Biochemist: How does a nanobody cover a site that mixes greasy and aromatic side chains with acidic ones, without stranding polar groups away from water? The target is a DUF6869 domain-containing protein from Pseudomonadota.

Target sequence: MDSYDRWKQLGRPVGYLMECWLAAQSPDPQVKEEYGWAFMEPVDDARDNPERAWEYILFAANDPRFSGHHMGVMAAGALEDLLSHHGPAFIDLVEKEAQTNPRFAWMLGGVWKFQMSDEIWNRVQAVWNRRGWDGTPAEVL

Starting nanobody: QVQLVESGGGLVQAGGSLRLSCAASGFTDPIINMAWYRQAPGKEREWVAAIIVPFDFTKYADSVKGRFTISRDNAKNTVYLQMNSLKPEDTAVYYCYVNALGSYWGQGTQVTVSA

A model of the two together, with the target as the first chain:
């Protein structure tokens, strides 16, 4: 039974997916083939099941096994897409999290406007931490 | 030392094609994503297309979807933008962008599409 089938069998737990997502970052082609499905799930959910995508994003922000690189990949993928497709529904949660979670505020600094409305984009920029993303050293994380 | 070397810009007639290249070197941090942005005179720099490492997941601005293709050579850290069916509205300076726990910009290459 491959990891995708096992995840489904277990009822699609967030933690299991995020373990597979971390494994998918391996340069080993066989490992990437086994776990590559887990990379796409947060991206697809950012459009189609945004409450789930939010859970994956928060998991990455709160688990110390996720490096700055991992958070950057999550920011450029699922977080940016969530705000582009569902900005009005999530911007209050994003602001609240950024004000109370330094790792999330830093991850948020890695997003770009994409298809966000000007309002959503302005609100994101008001609460993010751009350190590192703007060319200065990222000393936190 | 980080270097981004862009090439492939030029003058082309509407309906024509160009291929932009950007060779990225000197990075000590893993690349998170690579992208192309553009800036027309008097306008903000806007995102055009992006490719997210490690699975080469691609994204496109609606204005270029179906006409432009972003790709990369994994072994060379080189990103490409194949631009087909070019329109005068595509006239801009095109910038290579690399995110590797920091934002790195190329010098830009001019693309001019004549009617």
């Amino acid at each position: 039974m491959d990891s995708y089938d096992r995840w489904k069998q277990l009822g699609r737990p967030v933690g299991y997916l995020m373990e597979c997502w971390l494994a998918a970052q391996s340069p080993d082609p066989q490992v990437k083939e086994e776990y590559g499905w887990a990379f796409m799930e947060p991206v697809d959910d950012a459009r189609d099941n945004p409450e789930r995508a939010w859970e994956y994003i928060l998991f990455a922000a709160n688990d110390p096994r996720f490096s700055g690189h991992h958070m950057g990949v999550m920011a450029a993928g699922a977080l940016e897409d969530l705000l582009s497709h569902h900005g009005p529904a999530f911007i209050d949660l994003v602001e609240k999290e950024a004000q109370t979670n330094p790792r999330f505020a830093w991850m948020l600094g890695g997003v770009w406007k994409f298809q966000m409305s000007d309002e959503i984009w302005n609100r994101v920029q008001a609460v993010w931490n751009r350190r590192g993303w703007d060319g200065t050293p990222a000393e936190v994380l | 030392q980080v270097q981004l070397v862009e090439s492939g810009g030029g003058l082309v007639q509407a309906g024509g094609s160009l291929r932009l290249s950007c060779a990225a070197s000197g990075f000590t941090d893993p690349i998170i994503n690579m992208a192309w942005y553009r800036q027309a005179p008097g306008k903000e720099r806007e995102w055009v297309a992006a490719i997210i490492v490690p699975f080469d997941f691609t994204k496109y601005a609606d204005s270029v979807k179906g006409r432009f293709t972003i790709s990369r050579d994994n072994a060379k850290n080189t990103v490409y933008l194949q631009m087909n069916s070019l329109k005068p509205e595509d006239t801009a300076v095109y910038y290579c962008y690399v995110n590797a726990l920091g934002s790195y910009w190329g010098q830009g290459t001019q693309v001019t599409v004549s009617a």

Structural biologist: Every structure and binding effect here is computed, and none has been measured. Numbering runs sequentially along each chain, without an antibody scheme.

Biochemist: The first step is Leu101→Ile in the binder's CDR3, where leucine rests against the target's Gly68 and Trp106. What happens?

Structural biologist: Predicted affinity increases, and the swap is kept. Isoleucine retains Trp106 and trades Gly68 for the target's Trp133. Branching nearer the backbone may suit the space by these tryptophans.

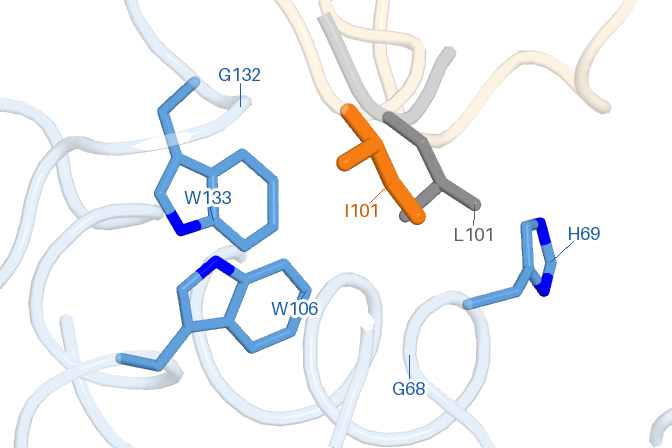
Leu101→Ile near target Gly68, Trp106 and Trp133, with the old side chain gray, the new one orange and target residues blue. These views use one predicted model apiece and draw its polar contacts as dashes; a bond that most other predictions lack is treated as absent in the text.

Biochemist: And Ile101→Pro, against those same tryptophans?

Structural biologist: The prediction is about level, so isoleucine stays. Proline touches both rings, and the binder's Gly102 gains a backbone hydrogen bond with target Gly132. Either compact nonpolar residue seems to serve.

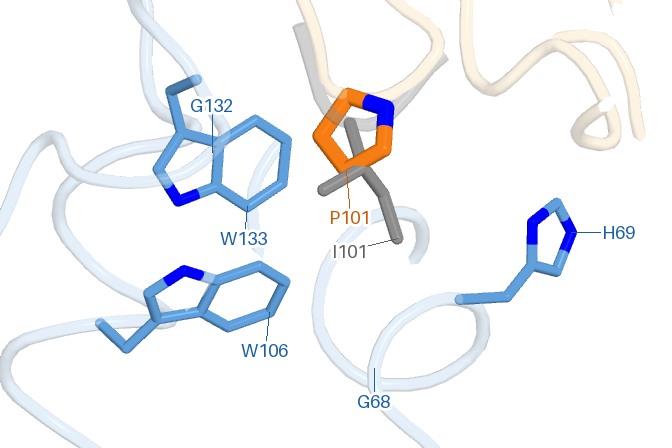
Ile101→Pro beside target Trp106, Gly132 and Trp133.

Biochemist: What about Gly102→Asp? The glycine only grazes target Gly132 and Trp133.

Structural biologist: It is predicted to bind far worse and is dropped. No reliable bound arrangement emerges, so contacts cannot explain why. Taking a carboxylate out of water may be costly here.

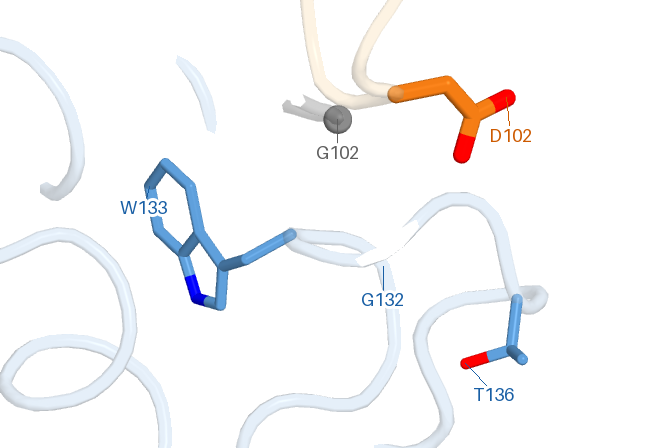
Gly102→Asp near target Gly132, Trp133 and Thr136.

Biochemist: Phe57→Leu/Gly102→Pro changes that glycine along with a CDR2 ring lying on target Met40 and Val43. How does it fare?

Structural biologist: The pair comes out ahead in the prediction and becomes the best design so far. Leucine keeps those contacts and adds target Phe39, while proline meets target Gly135. Leucine may fit the helix better and proline may stiffen the loop, but their contributions cannot be separated.

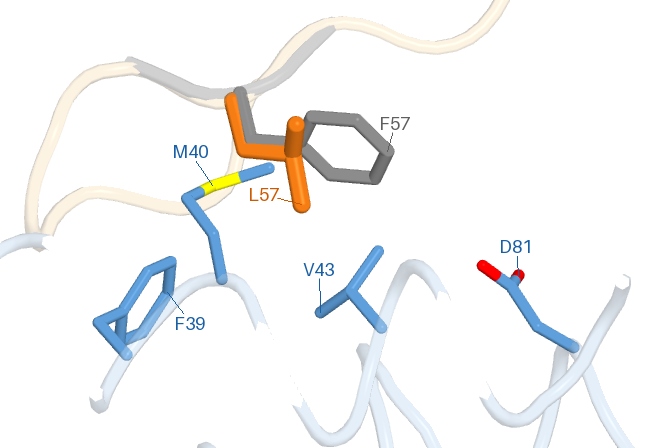
Phe57→Leu against target Phe39, Met40 and Val43.

Biochemist: Next is Phe55→Gly/Pro102→Gly. The phenylalanine sits among target Ala24, Lys32, Gly36 and Phe39, and the proline on Gly135.

Structural biologist: Predicted affinity decreases sharply, and neither swap stays. Gly55 has no lasting contact and Gly102 merely brushes the target, though Ile101 picks up target Gly68. Losing the ring's buried surface is a plausible cause, and a looser CDR3 may contribute.

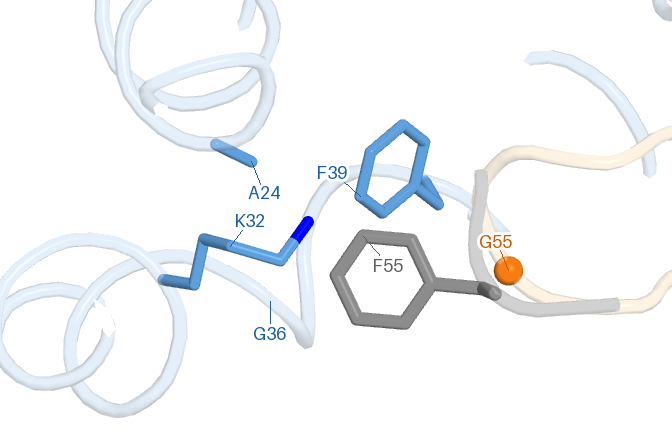
Phe55→Gly among target Ala24, Lys32, Gly36 and Phe39.

Biochemist: What does Asn33→Tyr do in CDR1, where asparagine just reaches target Ala76?

Structural biologist: It comes out far behind in the prediction, so asparagine remains. The variant cannot be placed with confidence. Perhaps there is no room for a large ring.

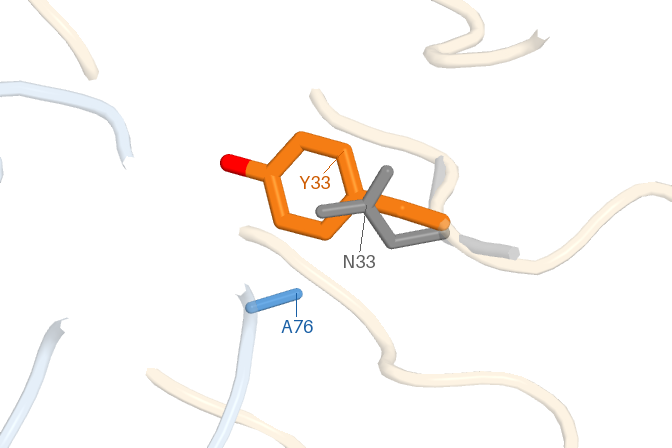
Asn33→Tyr, laid onto the earlier design's pose, near target Ala76.

Biochemist: And Ile52→Val in CDR2? Isoleucine leans on that same Ala76.

Structural biologist: Predicted affinity is essentially unchanged, and isoleucine stays. Valine still touches Ala76, suggesting that isoleucine's extra carbon adds little.

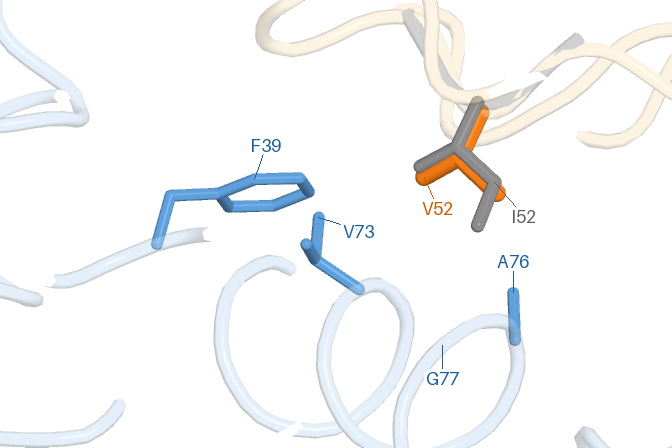
Ile52→Val near target Phe39, Val73 and Ala76.

Biochemist: Then Pro54→Ser/Phe55→Gly. Proline contacts target Phe39 and Val73, and the ring occupies its patch by Ala24, Lys32, Gly36 and Phe39.

Structural biologist: This variant is predicted to bind worse and is set aside. Ser54 hydrogen-bonds to target Gln25 and, through its backbone, to Lys32, while Gly55 only skims Phe39. The binder's Ile52 and Ile101 gain target Phe39 and Gly68, respectively. These additions apparently cannot repay the lost nonpolar packing.

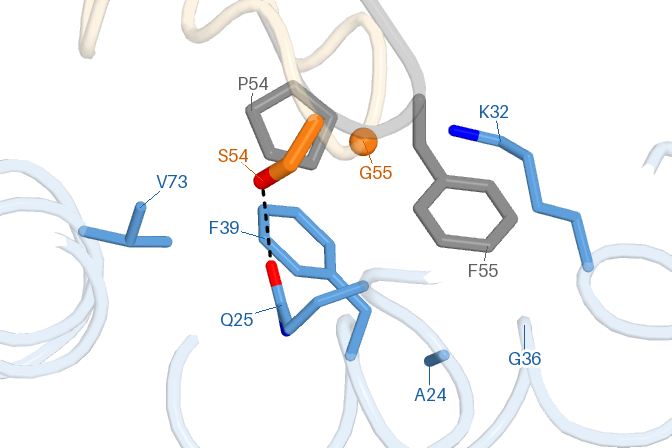
Pro54→Ser/Phe55→Gly near target Gln25, Lys32, Phe39 and Val73.

Biochemist: How about Asn99→Tyr in CDR3, where asparagine lies against target Trp133?

Structural biologist: Predicted affinity decreases greatly, so the swap is discarded. Tyrosine touches target Gly110, Trp112 and Trp133 and hydrogen-bonds to the Gly110 backbone. However, the binder's Ser103 loses its backbone hydrogen bond with Trp133. The ring may win its contacts by pushing CDR3 out of register.

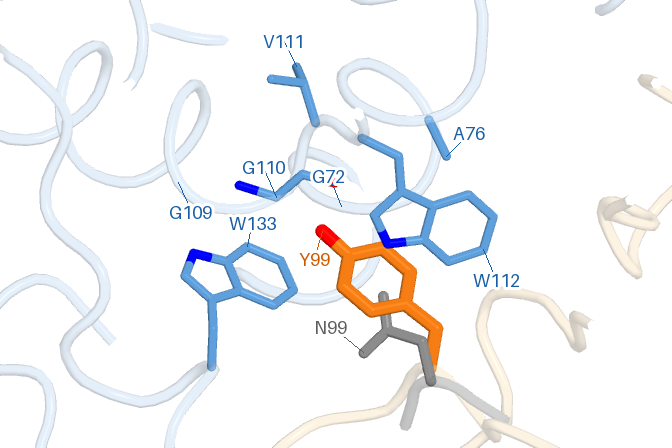
Asn99→Tyr beside target Gly110, Trp112 and Trp133.

Biochemist: What of Ile101→Thr? In the best design so far, isoleucine touches target Trp106, Gly132 and Trp133.

Structural biologist: Threonine is predicted to bind far worse, and isoleucine is retained. Trp106 and Gly132 remain in contact, but Trp133 is lost. Both residues branch alike, so the likely trouble is a smaller, more polar side chain where leucine, isoleucine and proline all offer hydrocarbon.

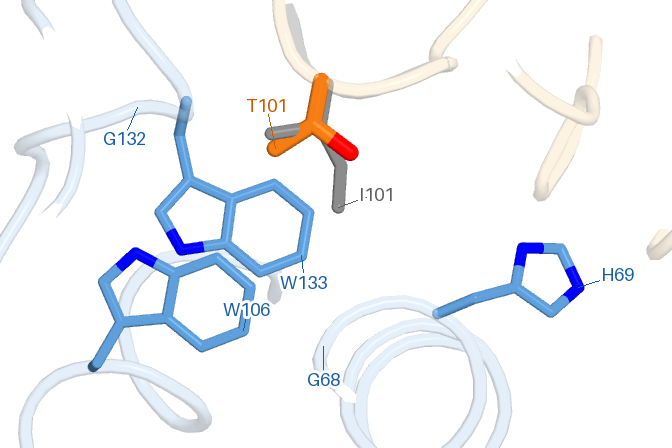
Ile101→Thr near target Trp106, Gly132 and Trp133.

Biochemist: Now Pro54→Tyr/Lys59→Phe. Proline sits on target Phe39 and Val73. Lysine forms salt bridges with target Glu80 and Asp81, hydrogen-bonds to the Ala76 backbone and lies along Phe114.

Structural biologist: In the prediction this pair comes out far behind, and it is dropped. There is no trustworthy pose to inspect. Phenylalanine cannot replace lysine's charge pairing, which is a likely cost, but tyrosine could also crowd the target.

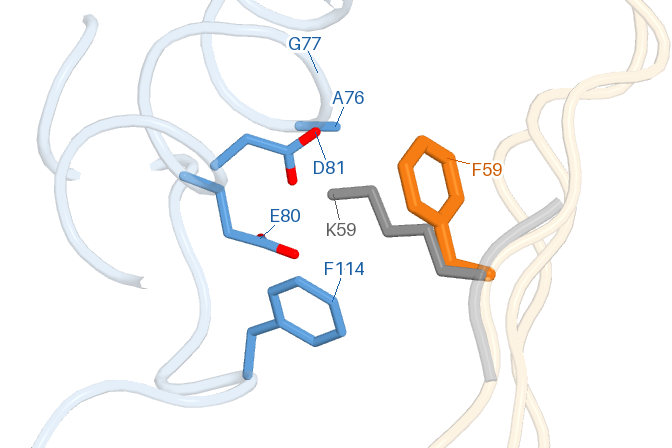
Lys59→Phe, laid onto the earlier design's pose, near target Ala76, Glu80, Asp81 and Phe114.

Biochemist: And Asp29→Ser/Ile52→Leu? The CDR1 aspartate has no stable partner, while isoleucine touches target Ala76.

Structural biologist: Predicted affinity increases, and both swaps carry forward. Ser29 also lacks a steady contact, and Leu52 shifts onto target Phe39. Leucine's shape may help, as may removing a negative charge when facing an acidic target. This step cannot distinguish them.

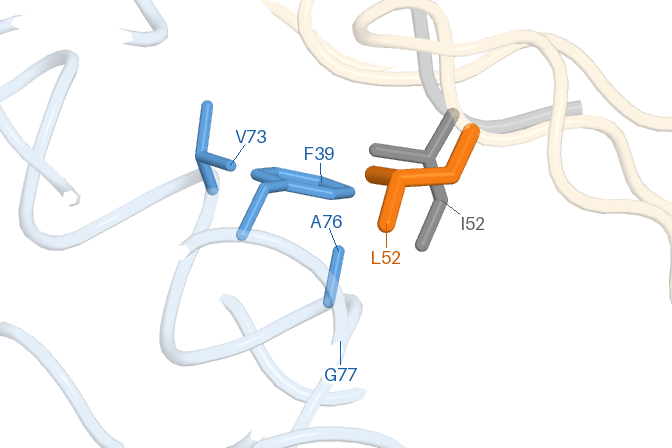
Ile52→Leu near target Phe39, Val73 and Ala76.

Biochemist: What follows from Ser103→Gly, where the backbone hydrogen-bonds to that of target Trp133?

Structural biologist: It is predicted to bind better, giving a new best design so far. The backbone bond survives, and the binder's Leu52 and Asn99 pick up contact with target Ala76 and Trp133, respectively. Glycine may let the interface settle more closely.

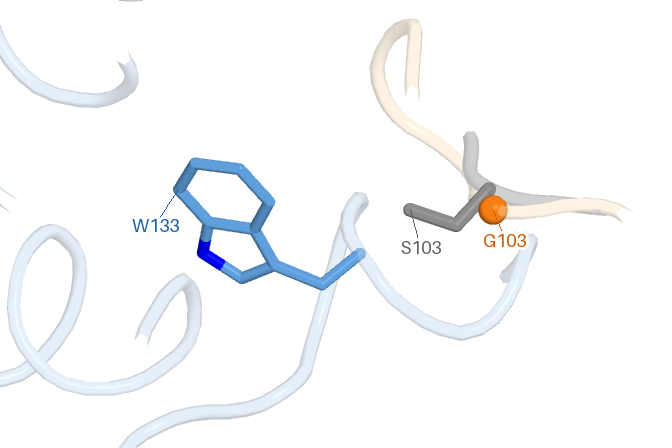
Ser103→Gly beside target Trp133.

Biochemist: How does Pro30→Thr do in CDR1, where proline rests on target His69?

Structural biologist: It roughly ties in the prediction, so proline stays. Threonine also touches His69, so this contact seems not to require proline's ring.

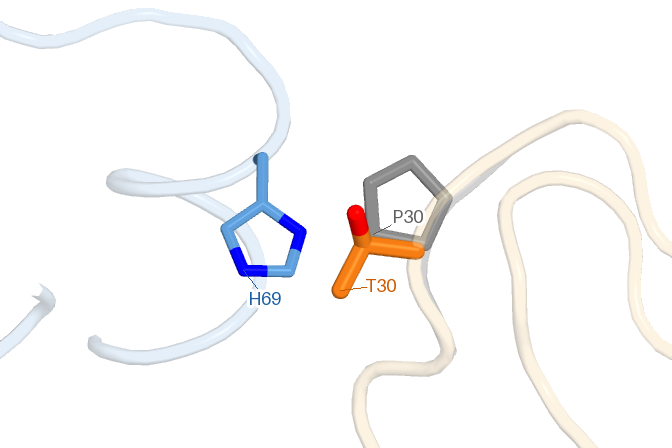
Pro30→Thr against target His69.

Biochemist: And Ala50→Val/Leu57→Phe in CDR2? Alanine touches target Phe114, and leucine covers Phe39, Met40 and Val43.

Structural biologist: Predicted affinity decreases, and neither is adopted. Valine meets target Trp112 instead of Phe114, while phenylalanine keeps Met40 and Val43 but loses Phe39. Either change in packing could be responsible.

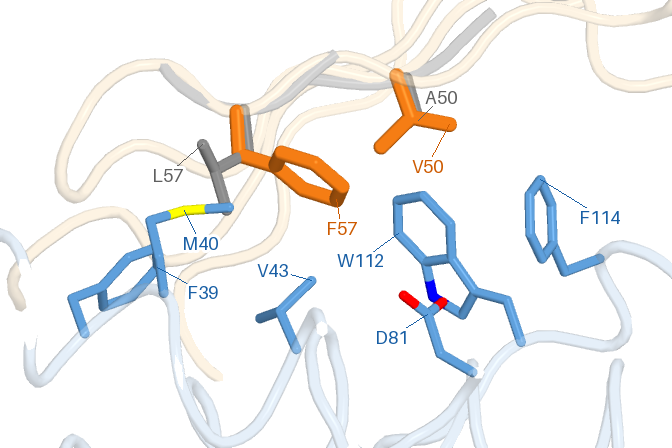
Ala50→Val/Leu57→Phe near target Phe39, Met40, Val43, Trp112 and Phe114.

Biochemist: Which design is best overall?

Structural biologist: The one carrying Asp29→Ser/Ile52→Leu/Phe57→Leu/Leu101→Ile/Gly102→Pro/Ser103→Gly. It is predicted to bind far better than the starting nanobody, with a confidently modeled interface.

Its sequence: QVQLVESGGGLVQAGGSLRLSCAASGFTSPIINMAWYRQAPGKEREWVAAILVPFDLTKYADSVKGRFTISRDNAKNTVYLQMNSLKPEDTAVYYCYVNAIPGYWGQGTQVTVSA

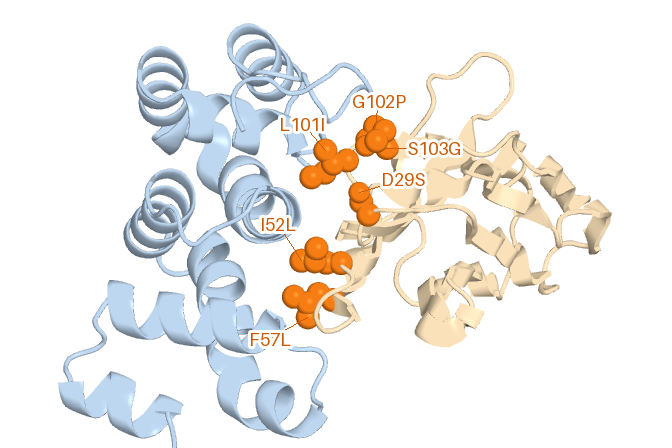
The whole final complex, with the target pale blue, the binder pale orange and side chains that differ from the start as orange spheres.

Biochemist: So what does this target want from a binder?

Structural biologist: The predictions favor nonpolar cover around target Phe39, supplied by the binder's Leu52, Pro54, Phe55 and Leu57, and a positive Lys59 facing target Glu80 and Asp81. Support for these choices comes from contacts and paired swaps, so their individual weights are uncertain. Alongside them, binder Trp47 and Ala50 meet target Phe114, Ile32 covers target Gly72 and Val73, and either proline or threonine at position 30 suits target His69.

In CDR3, the predictions favor a compact hydrophobic residue at 101 against target Trp106 and Trp133, and glycine at 103 with its backbone bonded to Trp133. They argue against tyrosine at binder positions 33 or 99, threonine at 101, aspartate at 102, and combinations that remove the Phe55 ring or the Lys59 charge.